The target is a SWIM zinc finger family protein from Micrococcus.

Target sequence: MATADSGDVLPHLRTEAIRAVVGPTSADRGFAVAASGAVGRLRYDAATGRLSASVQGTAPSPYRVQVQLQEAYDDAAEDGAGALMEPVGGRCTCPVGTDCKHVAAALYQVVRLDADQALDDARRKLAEMVTTADALPAPAGRGHDDGGPARPPGVRPL

Starting minibinder sequence: DLSFIIEAAERIKEMLEFLRDYGDPEEIERVKKQIREFVEQFEKDEERAKKSGYFDYNQFRDAGKEMGDVHDDLKEIVEEKKAQ

Backbone model:
Amino acid sequence: MATADSGDVLPHLRTEAIRAVVGPTSADRGFAVAASGAVGRLRYDAATGRLSASVQGTAPSPYRVQVQLQEAYDDAAEDGAGALMEPVGGRCTCPVGTDCKHVAAALYQVVRLDADQALDDARRKLAEMVTTADALPAPAGRGHDDGGPARPPGVRPL
Amino acid sequence: DLSFIIEAAERIKEMLEFLRDYGDPEEIERVKKQIREFVEQFEKDEERAKKSGYFDYNQFRDAGKEMGDVHDDLKEIVEEKKAQ
């Protein structure tokens, strides 16, 4: 499960839900903002579904973002790691005020940290996978003959 | 694009299921080789995706899960073979 720097356990989000709440233009711009490293101080309160962050914009002080999340319906039931959430809407101290690119950036930061954690877990398992495979026991010698995969004993002599 | 990594992980899972029933040394070495090639290819694809600046986060999460599933399956088979 992905966590923020604060230790908060982050929800799972689908990128389609981000685009749905902020629109495609703000979503694309917000993706770029998150990718630039402008999102910080990410906090998530699972009891209330509230996400907050600071997002560096053009002003000297970062903008403050708050996003309300809710449980998302998951008819595929593929959530082995955590609850699937979706944004209801977000507020920001920037001049746009609501559902802006900075709201999208905070949401994309959650997605990015989730993906980074999954890749870090995979890298850790990759580093060990060859060693784990080497622990496979060598079978005792070859099979008794090279015949097909199924050879009933007791029907034929050796 | 990470779709071929997911397909490679599924192929390795199928080879691991075959190993549960058969312990031929050639099959074990083939599985080890496939795992090494998979590891090398995943590392190259991850590096390429990070350098591109374009990133489907859902696919990266799915790829990470598939890698975890492959390793968990391998660990189970190792434990099953030790119990035999």
């Amino acid at each position: 499960m992905a966590t923020a720097d604060s230790g908060d356990v982050l929800p799972h989000l689908r990128t389609e839900a981000i685009r749905a709440v902020v629109g495609p233009t703000s979503a694309d711009r917000g993706f770029a903002v998150a990718a630039s490293g402008a999102v910080g101080r990410l906090r998530y309160d699972a009891a209330t579904g509230r996400l907050s962050a600071s997002v560096q914009g053009t002003a000297p002080s970062p903008y403050r973002v708050q996003v309300q999340l809710q449980e998302a319906y998951d008819d595929a039931a593929e959530d082995g790691a955590g609850a699937l959430m979706e944004p209801v809407g977000g507020r920001c101290t920037c001049p746009v005020g609501t559902d802006c690119k900075h709201v999208a950036a905070a949401l994309y930061q959650v997605v990015r940290l989730d993906a980074d954690q999954a890749l870090d877990d995979a890298r850790r398992k990759l580093a060990e996978m060859v060693t784990t495979a080497d622990a496979l026991p060598a079978p005792a010698g070859r099979g008794h003959d090279d015949g097909g995969p199924a050879r009933p004993p007791g029907v034929r002599p050796l | 694009d990470l779709s071929f990594i997911i397909e490679a992980a599924e192929r390795i899972k199928e080879m691991l299921e075959f190993l549960r029933d058969y312990g031929d040394p050639e099959e074990i070495e083939r599985v080890k080789k496939q795992i090494r090639e998979f590891v090398e290819q995943f590392e190259k694809d991850e590096e390429r995706a990070k350098k591109s600046g374009y990133f489907d986060y859902n696919q990266f999460r799915d790829a990470g899960k598939e890698m975890g599933d492959v390793h968990d399956d391998l660990k189970e088979i190792v434990e099953e073979k030790k119990a035999q």

All structures and binding outcomes here come from computed models of the complex, and none has been measured.

What happens to binding if I introduce E46Q/L74R into the starting design? Predicted binding decreases, so the start remains the running best. Binder Glu46, in helix 2, forms a salt bridge with target Arg123, while Leu74, in helix 3, rests against target Thr132, Ala133 and Leu136. The variant cannot be placed reliably on the target. Removing a charge pair and putting a charge on a largely nonpolar patch could each be responsible.

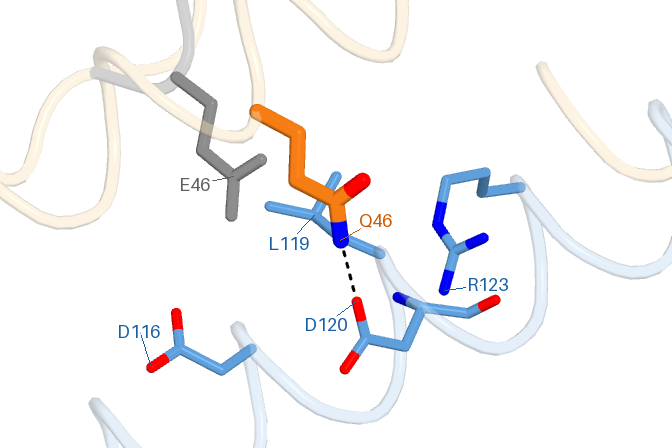
E46Q near target Asp116, Leu119, Asp120 and Arg123, with the old side chain gray, the new one orange and target residues blue. Dashes in these pictures mark polar contacts in a single prediction; a bond that most other predictions lack is treated as absent in the text.

Should I prioritize F60L/L74K when choosing which binders to make? No, predicted binding falls, and the pair is dropped. Binder Phe60, in helix 3, normally covers target Leu119, and leucine offers less surface for that job. Lysine at 74 again brings charge toward target Ala133 and Leu136. With no dependable model of this complex, both explanations remain inferences.

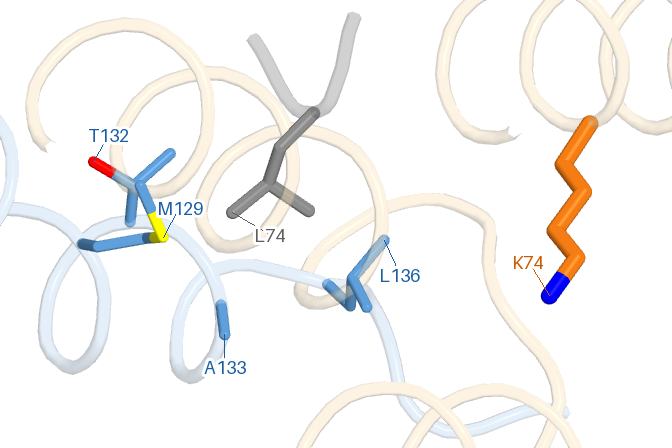
L74K laid onto the earlier pose, beside target Met129, Thr132, Ala133 and Leu136.

How does I35F/F60V compare with the running best? It probably underperforms and is set aside. Binder Ile35, in helix 2, lies against target Met129, where a rigid ring may fit poorly, and valine at 60 may be too short to reach target Leu119. The binding geometry is again uncertain. Both replacements of Phe60 accompany a decline, although neither comes alone.

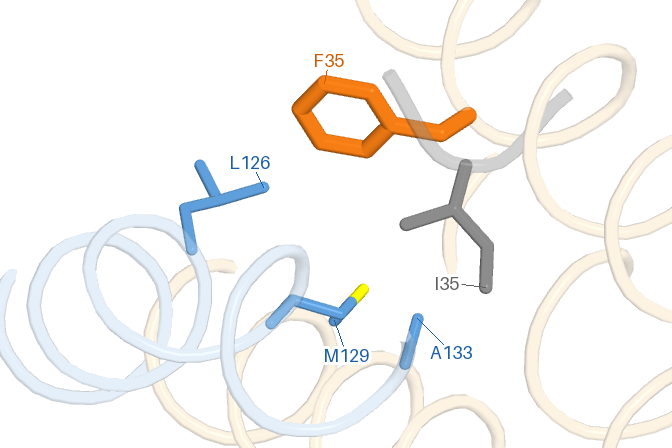
I35F laid onto the earlier pose, near target Leu126, Met129 and Ala133.

Suppose I introduce E29A/G64A: how does binding respond? Predicted binding increases greatly, making this the running best. Binder position 29, in helix 2, has no lasting target contact either way. In helix 3, Gly64 only grazes target Ala118 and Ala122, whereas Ala64 nestles against Ala118 and Leu119. Its methyl group plausibly fills a small gap and steadies the helix, though this step does not isolate it. Binder Asn58 also gains a hydrogen bond to the backbone of target Thr15, and binder His71 trades its hydrogen bond with target Thr132 for one with Glu128.

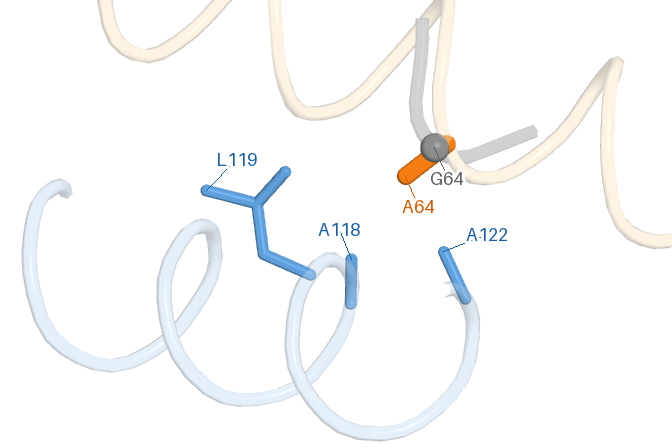
G64A beside target Ala118, Leu119 and Ala122.

Does Y22N/P25D deserve priority? Not particularly, since predicted binding is about unchanged, and the running best stands. The binder's loop residue Tyr22 touches target Pro152, a contact asparagine gives up. At position 25 in helix 2, proline and aspartate both just brush target Pro139. These contacts with the target's tail appear to contribute little.

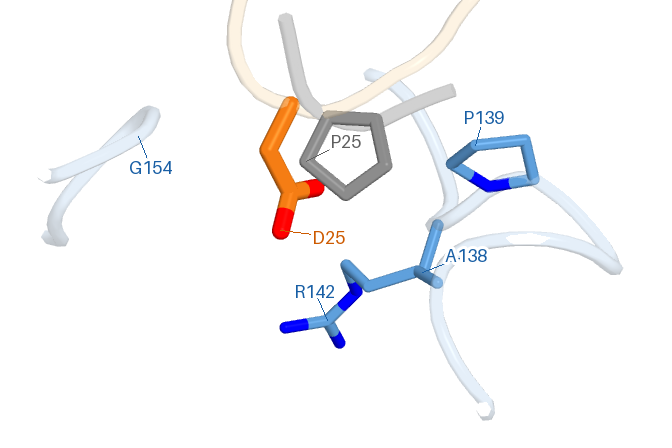
P25D near target Ala138, Pro139, Arg142 and Gly154.

How does F42D/N58L measure up to the running best? It probably matches it and is not kept. In binder helix 2, Phe42 spans target Leu119 and Leu126, while aspartate retains only Leu126. In helix 3, Leu58 still touches target Arg14 but lacks asparagine's hydrogen bonds to Leu13 and Thr15. The binder shifts, bringing its Val39 against target Val130 and its Lys50 against target Leu119, which may offset the losses.

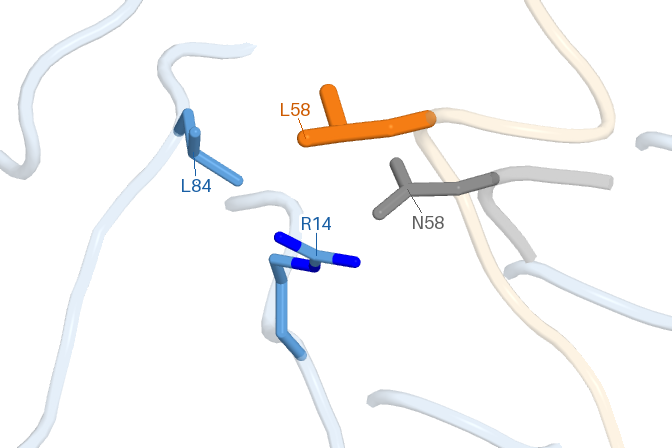
N58L near target Arg14 and Leu84, with the old binder laid onto the new pose.

If I introduce P25W/V39A/K81R, what happens to binding? It is predicted to decrease sharply, so none of these is retained. In binder helix 2, tryptophan adds bulk where Pro25 skims target Pro139, and alanine shortens Val39, which meets target Leu126. Arginine replaces helix 3's Lys81, which leans on target Pro137. Lost nonpolar contact at 39 is a plausible cause, but no trustworthy pose emerges to separate the effects.

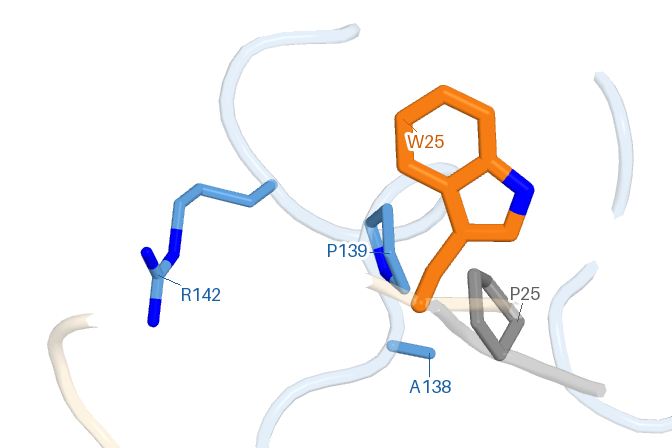
P25W near target Ala138, Pro139 and Arg142.

Should M67L/I77V be high on my list? Yes, predicted binding rises, and this becomes the running best. Both positions lie in binder helix 3. Leu67 keeps methionine's contacts with target Ala122 and Leu126 and adds Met129, while position 77 only skirts target Leu136 before and after. A branched, less flexible side chain may suit the nonpolar face opposite 67, though the gain belongs to the pair.

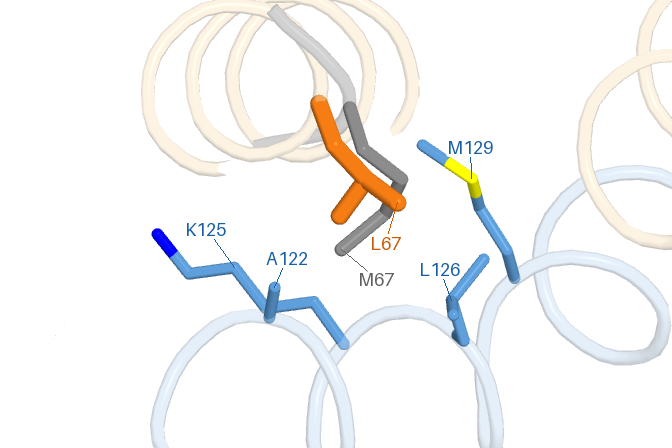
M67L among target Ala122, Lys125, Leu126 and Met129.

How does A64F/V70P fare against the running best? It probably underperforms by a wide margin and is discarded. In binder helix 3, Phe64 leaves alanine's place against target Ala118 and Leu119 for Asp121, Ala122 and Lys125, and Pro70 loses valine's contact with target Met129. The binder moves, and its Phe38 and Val39 also leave Met129. The ring likely overfills a tight space, while proline, lacking a backbone NH, may distort the helix.

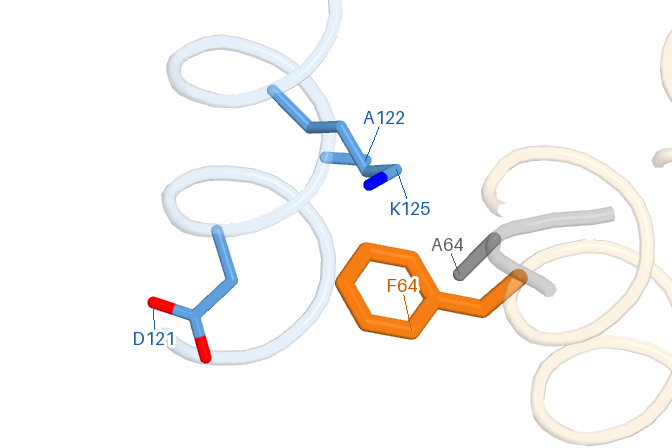
A64F near target Asp121, Ala122 and Lys125, with the old binder laid onto the new pose.

What would D45E/K65L/G68V do to binding? Modelled binding increases, and all three enter the running best. Binder position 45, in helix 2, makes no steady target contact with either residue. In helix 3, Leu65 reaches target Gly80, where lysine had no regular partner. Gly68 scarcely meets target Lys125, but Val68 sits against Asp121, Ala122 and Lys125. The added nonpolar surface probably fills unused space, though no single substitution can take the credit.

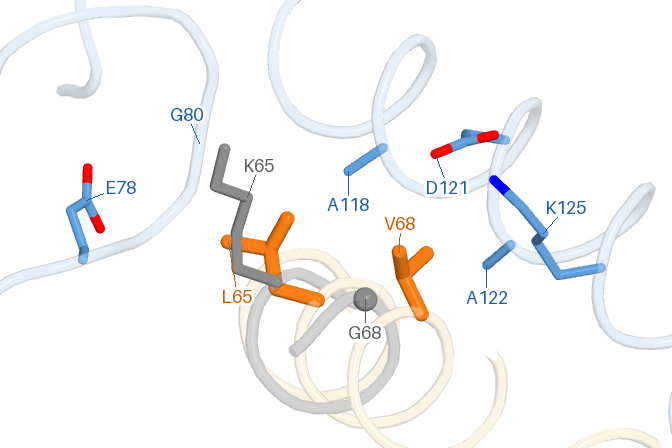
G68V/K65L near target Gly80, Ala118, Asp121, Ala122 and Lys125.

Is F18L/A64L/L74M worth prioritizing? No, predicted binding falls steeply, leaving the running best as it is. In binder helix 1, Leu18 loses phenylalanine's faint contact with target Arg156. Leu64 abandons target Ala118 and Leu119 for Lys125, and Met74 gains target Met129 but loses Leu136. As with phenylalanine, a larger residue at 64 comes with a displaced binder, suggesting that this site has little spare room.

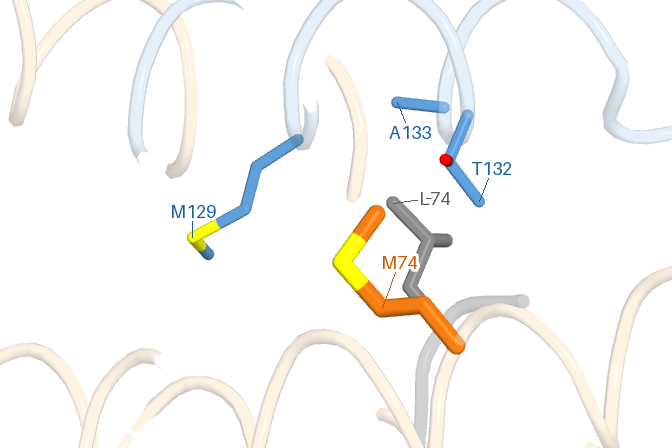
L74M beside target Met129, Thr132 and Ala133, with the old binder laid onto the new pose.

Where does L19A/Y22S stand relative to the running best? It probably underperforms and is not adopted. Binder Leu19, in helix 1, only brushes target Leu136, and alanine loses that touch. In this comparison, neither tyrosine nor serine at loop position 22 holds a target contact. Yet binder Ile35 lets go of target Ala133, and binder Phe38 and Val39 of Met129. Leu19 may support helix 2 from within the binder, since the direct contacts explain little.

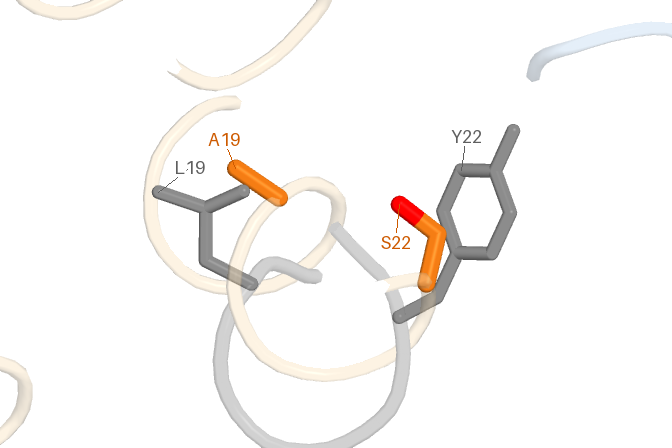
Y22S/L19A with the old binder laid onto the new pose and no target residue close enough to draw.

How does binding change if I introduce A9G/F38Y? It is expected to increase, giving a new running best. Binder position 9, in helix 1, has no stable target contact with either residue, and Tyr38 in helix 2 meets target Met129 just as phenylalanine does. Elsewhere, binder Lys32 gains a hydrogen bond to the backbone of target Leu136, a residue that binder Ile28 leaves, and binder Leu65 reaches target Ala118. The substituted residues' own contacts do not account for the improvement.

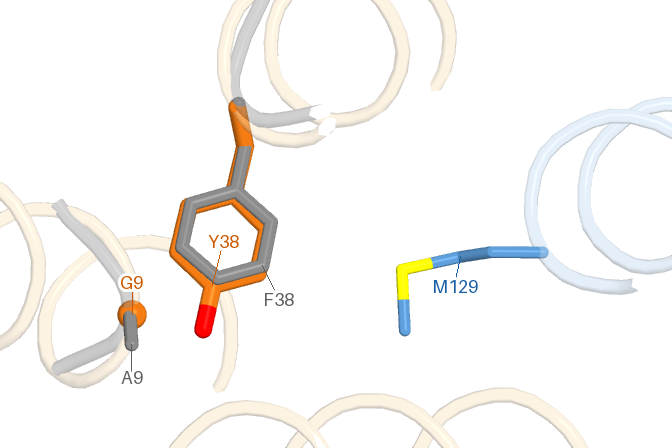
F38Y/A9G, with target Met129 shown and the old binder laid onto the new pose.

Should I put A64L/D72Q forward for making? No, predicted binding falls a long way, and the pair is rejected. In binder helix 3, Gln72 loses aspartate's marginal contact with target Lys125. Leu64 only grazes target Ala118 and Ala122, replacing alanine's close fit against Ala118 and Leu119. The binder shifts, and its Val39 leaves target Met129. Every residue larger than alanine tried at 64 accompanies a new pose and a large predicted loss, which points to crowding despite the differing partner substitutions.

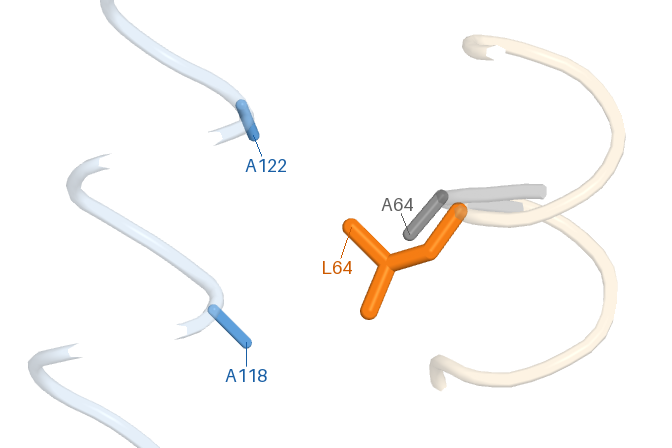
A64L near target Ala118 and Ala122, with the old binder laid onto the new pose.

How does E10H/F55M/N58Y rate against the running best? It probably underperforms substantially and goes no further. Binder position 10, in helix 1, has no steady target partner either way. In a binder loop, Met55 touches target Phe31, whereas phenylalanine covers target Leu119. Tyr58 lies against target Thr15 and Val111 without asparagine's hydrogen bonds to Leu13 and Thr15. Leu58 also lacked those bonds with little net effect, so tyrosine's bulk or the loss of Phe55 may matter more.

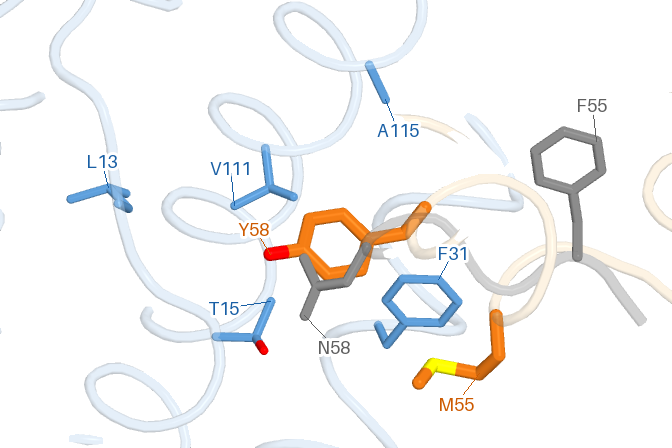
N58Y/F55M near target Leu13, Thr15, Phe31, Val111 and Ala115, with the old binder laid onto the new pose.

What if I introduce V77Y/K81Y? Predicted binding stays put, and so does the running best. Near the end of binder helix 3, Tyr77 contacts target Leu136 more fully than valine does, and Tyr81 takes over lysine's contact with target Pro137. However, binder Leu74 loses target Leu136 and binder Val78 loses target Ala135. The rings seem to redistribute contact without improving the fit.

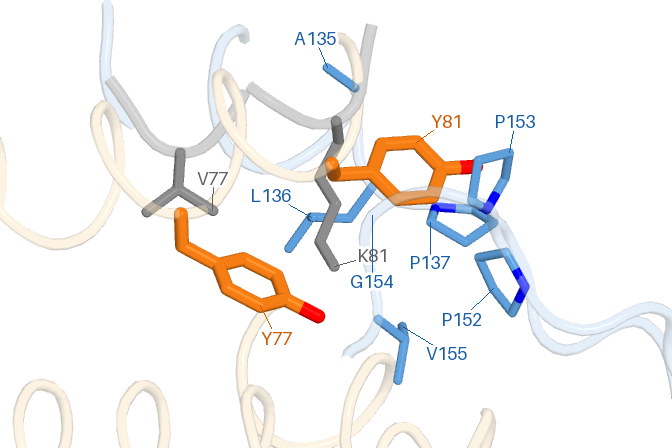
K81Y/V77Y near target Ala135, Leu136, Pro137 and Pro152.

Is there reason to prioritize F42Y/H71D? None in particular, as predicted binding is much the same, and it is not carried forward. Binder Tyr42 keeps target Leu126 but loses Leu119. In helix 3, Asp71 preserves histidine's contacts with target Lys125 and Met129 and adds a salt bridge to Lys125, as does binder Asp72. Binder Lys75 also comes near that positive charge, so repulsion and lost nonpolar contact may cancel the benefit.

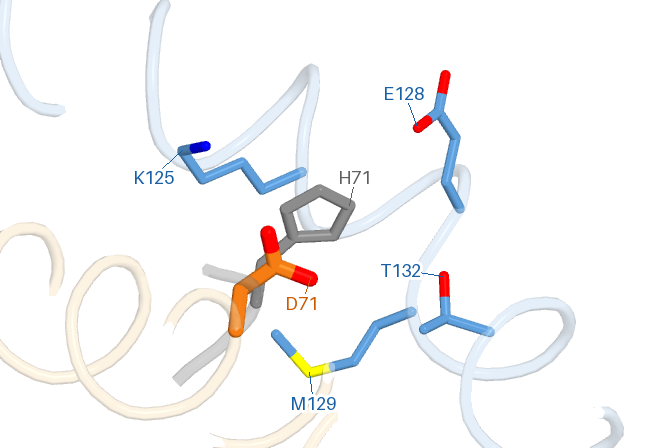
H71D beside target Lys125, Glu128, Met129 and Thr132.

The best design overall combines E29A/G64A, M67L/I77V, D45E/K65L/G68V and A9G/F38Y. Its interface is confidently modelled, and it is predicted to bind far better than the start.

Final sequence: DLSFIIEAGERIKEMLEFLRDYGDPEEIARVKKQIREYVEQFEKEEERAKKSGYFDYNQFRDAALELVDVHDDLKEVVEEKKAQ

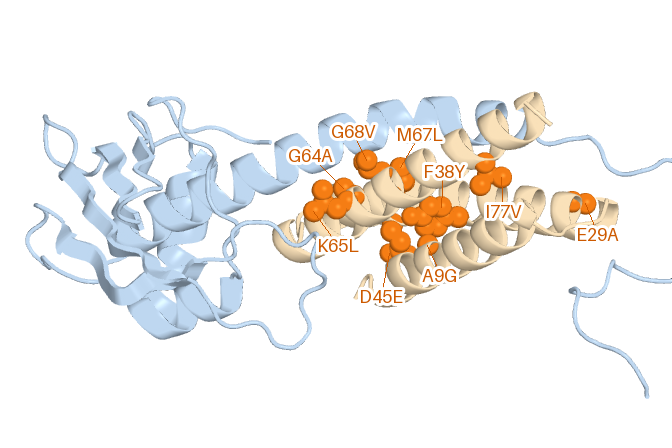
The final complex, with the target pale blue, the binder pale orange and side chains that differ from the start as orange spheres.

The predictions favor a binder whose helices 2 and 3 cover the target's nonpolar stripe from Ala118 to Leu136. They favor alanine at binder position 64, medium-sized nonpolar side chains at 65, 67 and 68, and retaining Ile35, Val39, Val70 and Leu74 along the stretch from target Leu126 to Leu136. Rings at binder 55 and 60 cover target Leu119, and one at 38 meets target Met129. Around this core, the best model pairs binder Glu46 with target Arg123, binder Arg61 with target Asp114 and binder Asp62 with target Arg14, while binder Asn58 hydrogen-bonds to target Leu13 and Thr15.

The predictions argue most consistently against anything larger than alanine at 64, and also disfavor positive charge at 74, smaller residues at 60 and proline at 70. Extra rings near the target's tail and an added salt bridge to its Lys125 bring no evident net gain. Because every substitution comes with others, these preferences are inferred from combinations.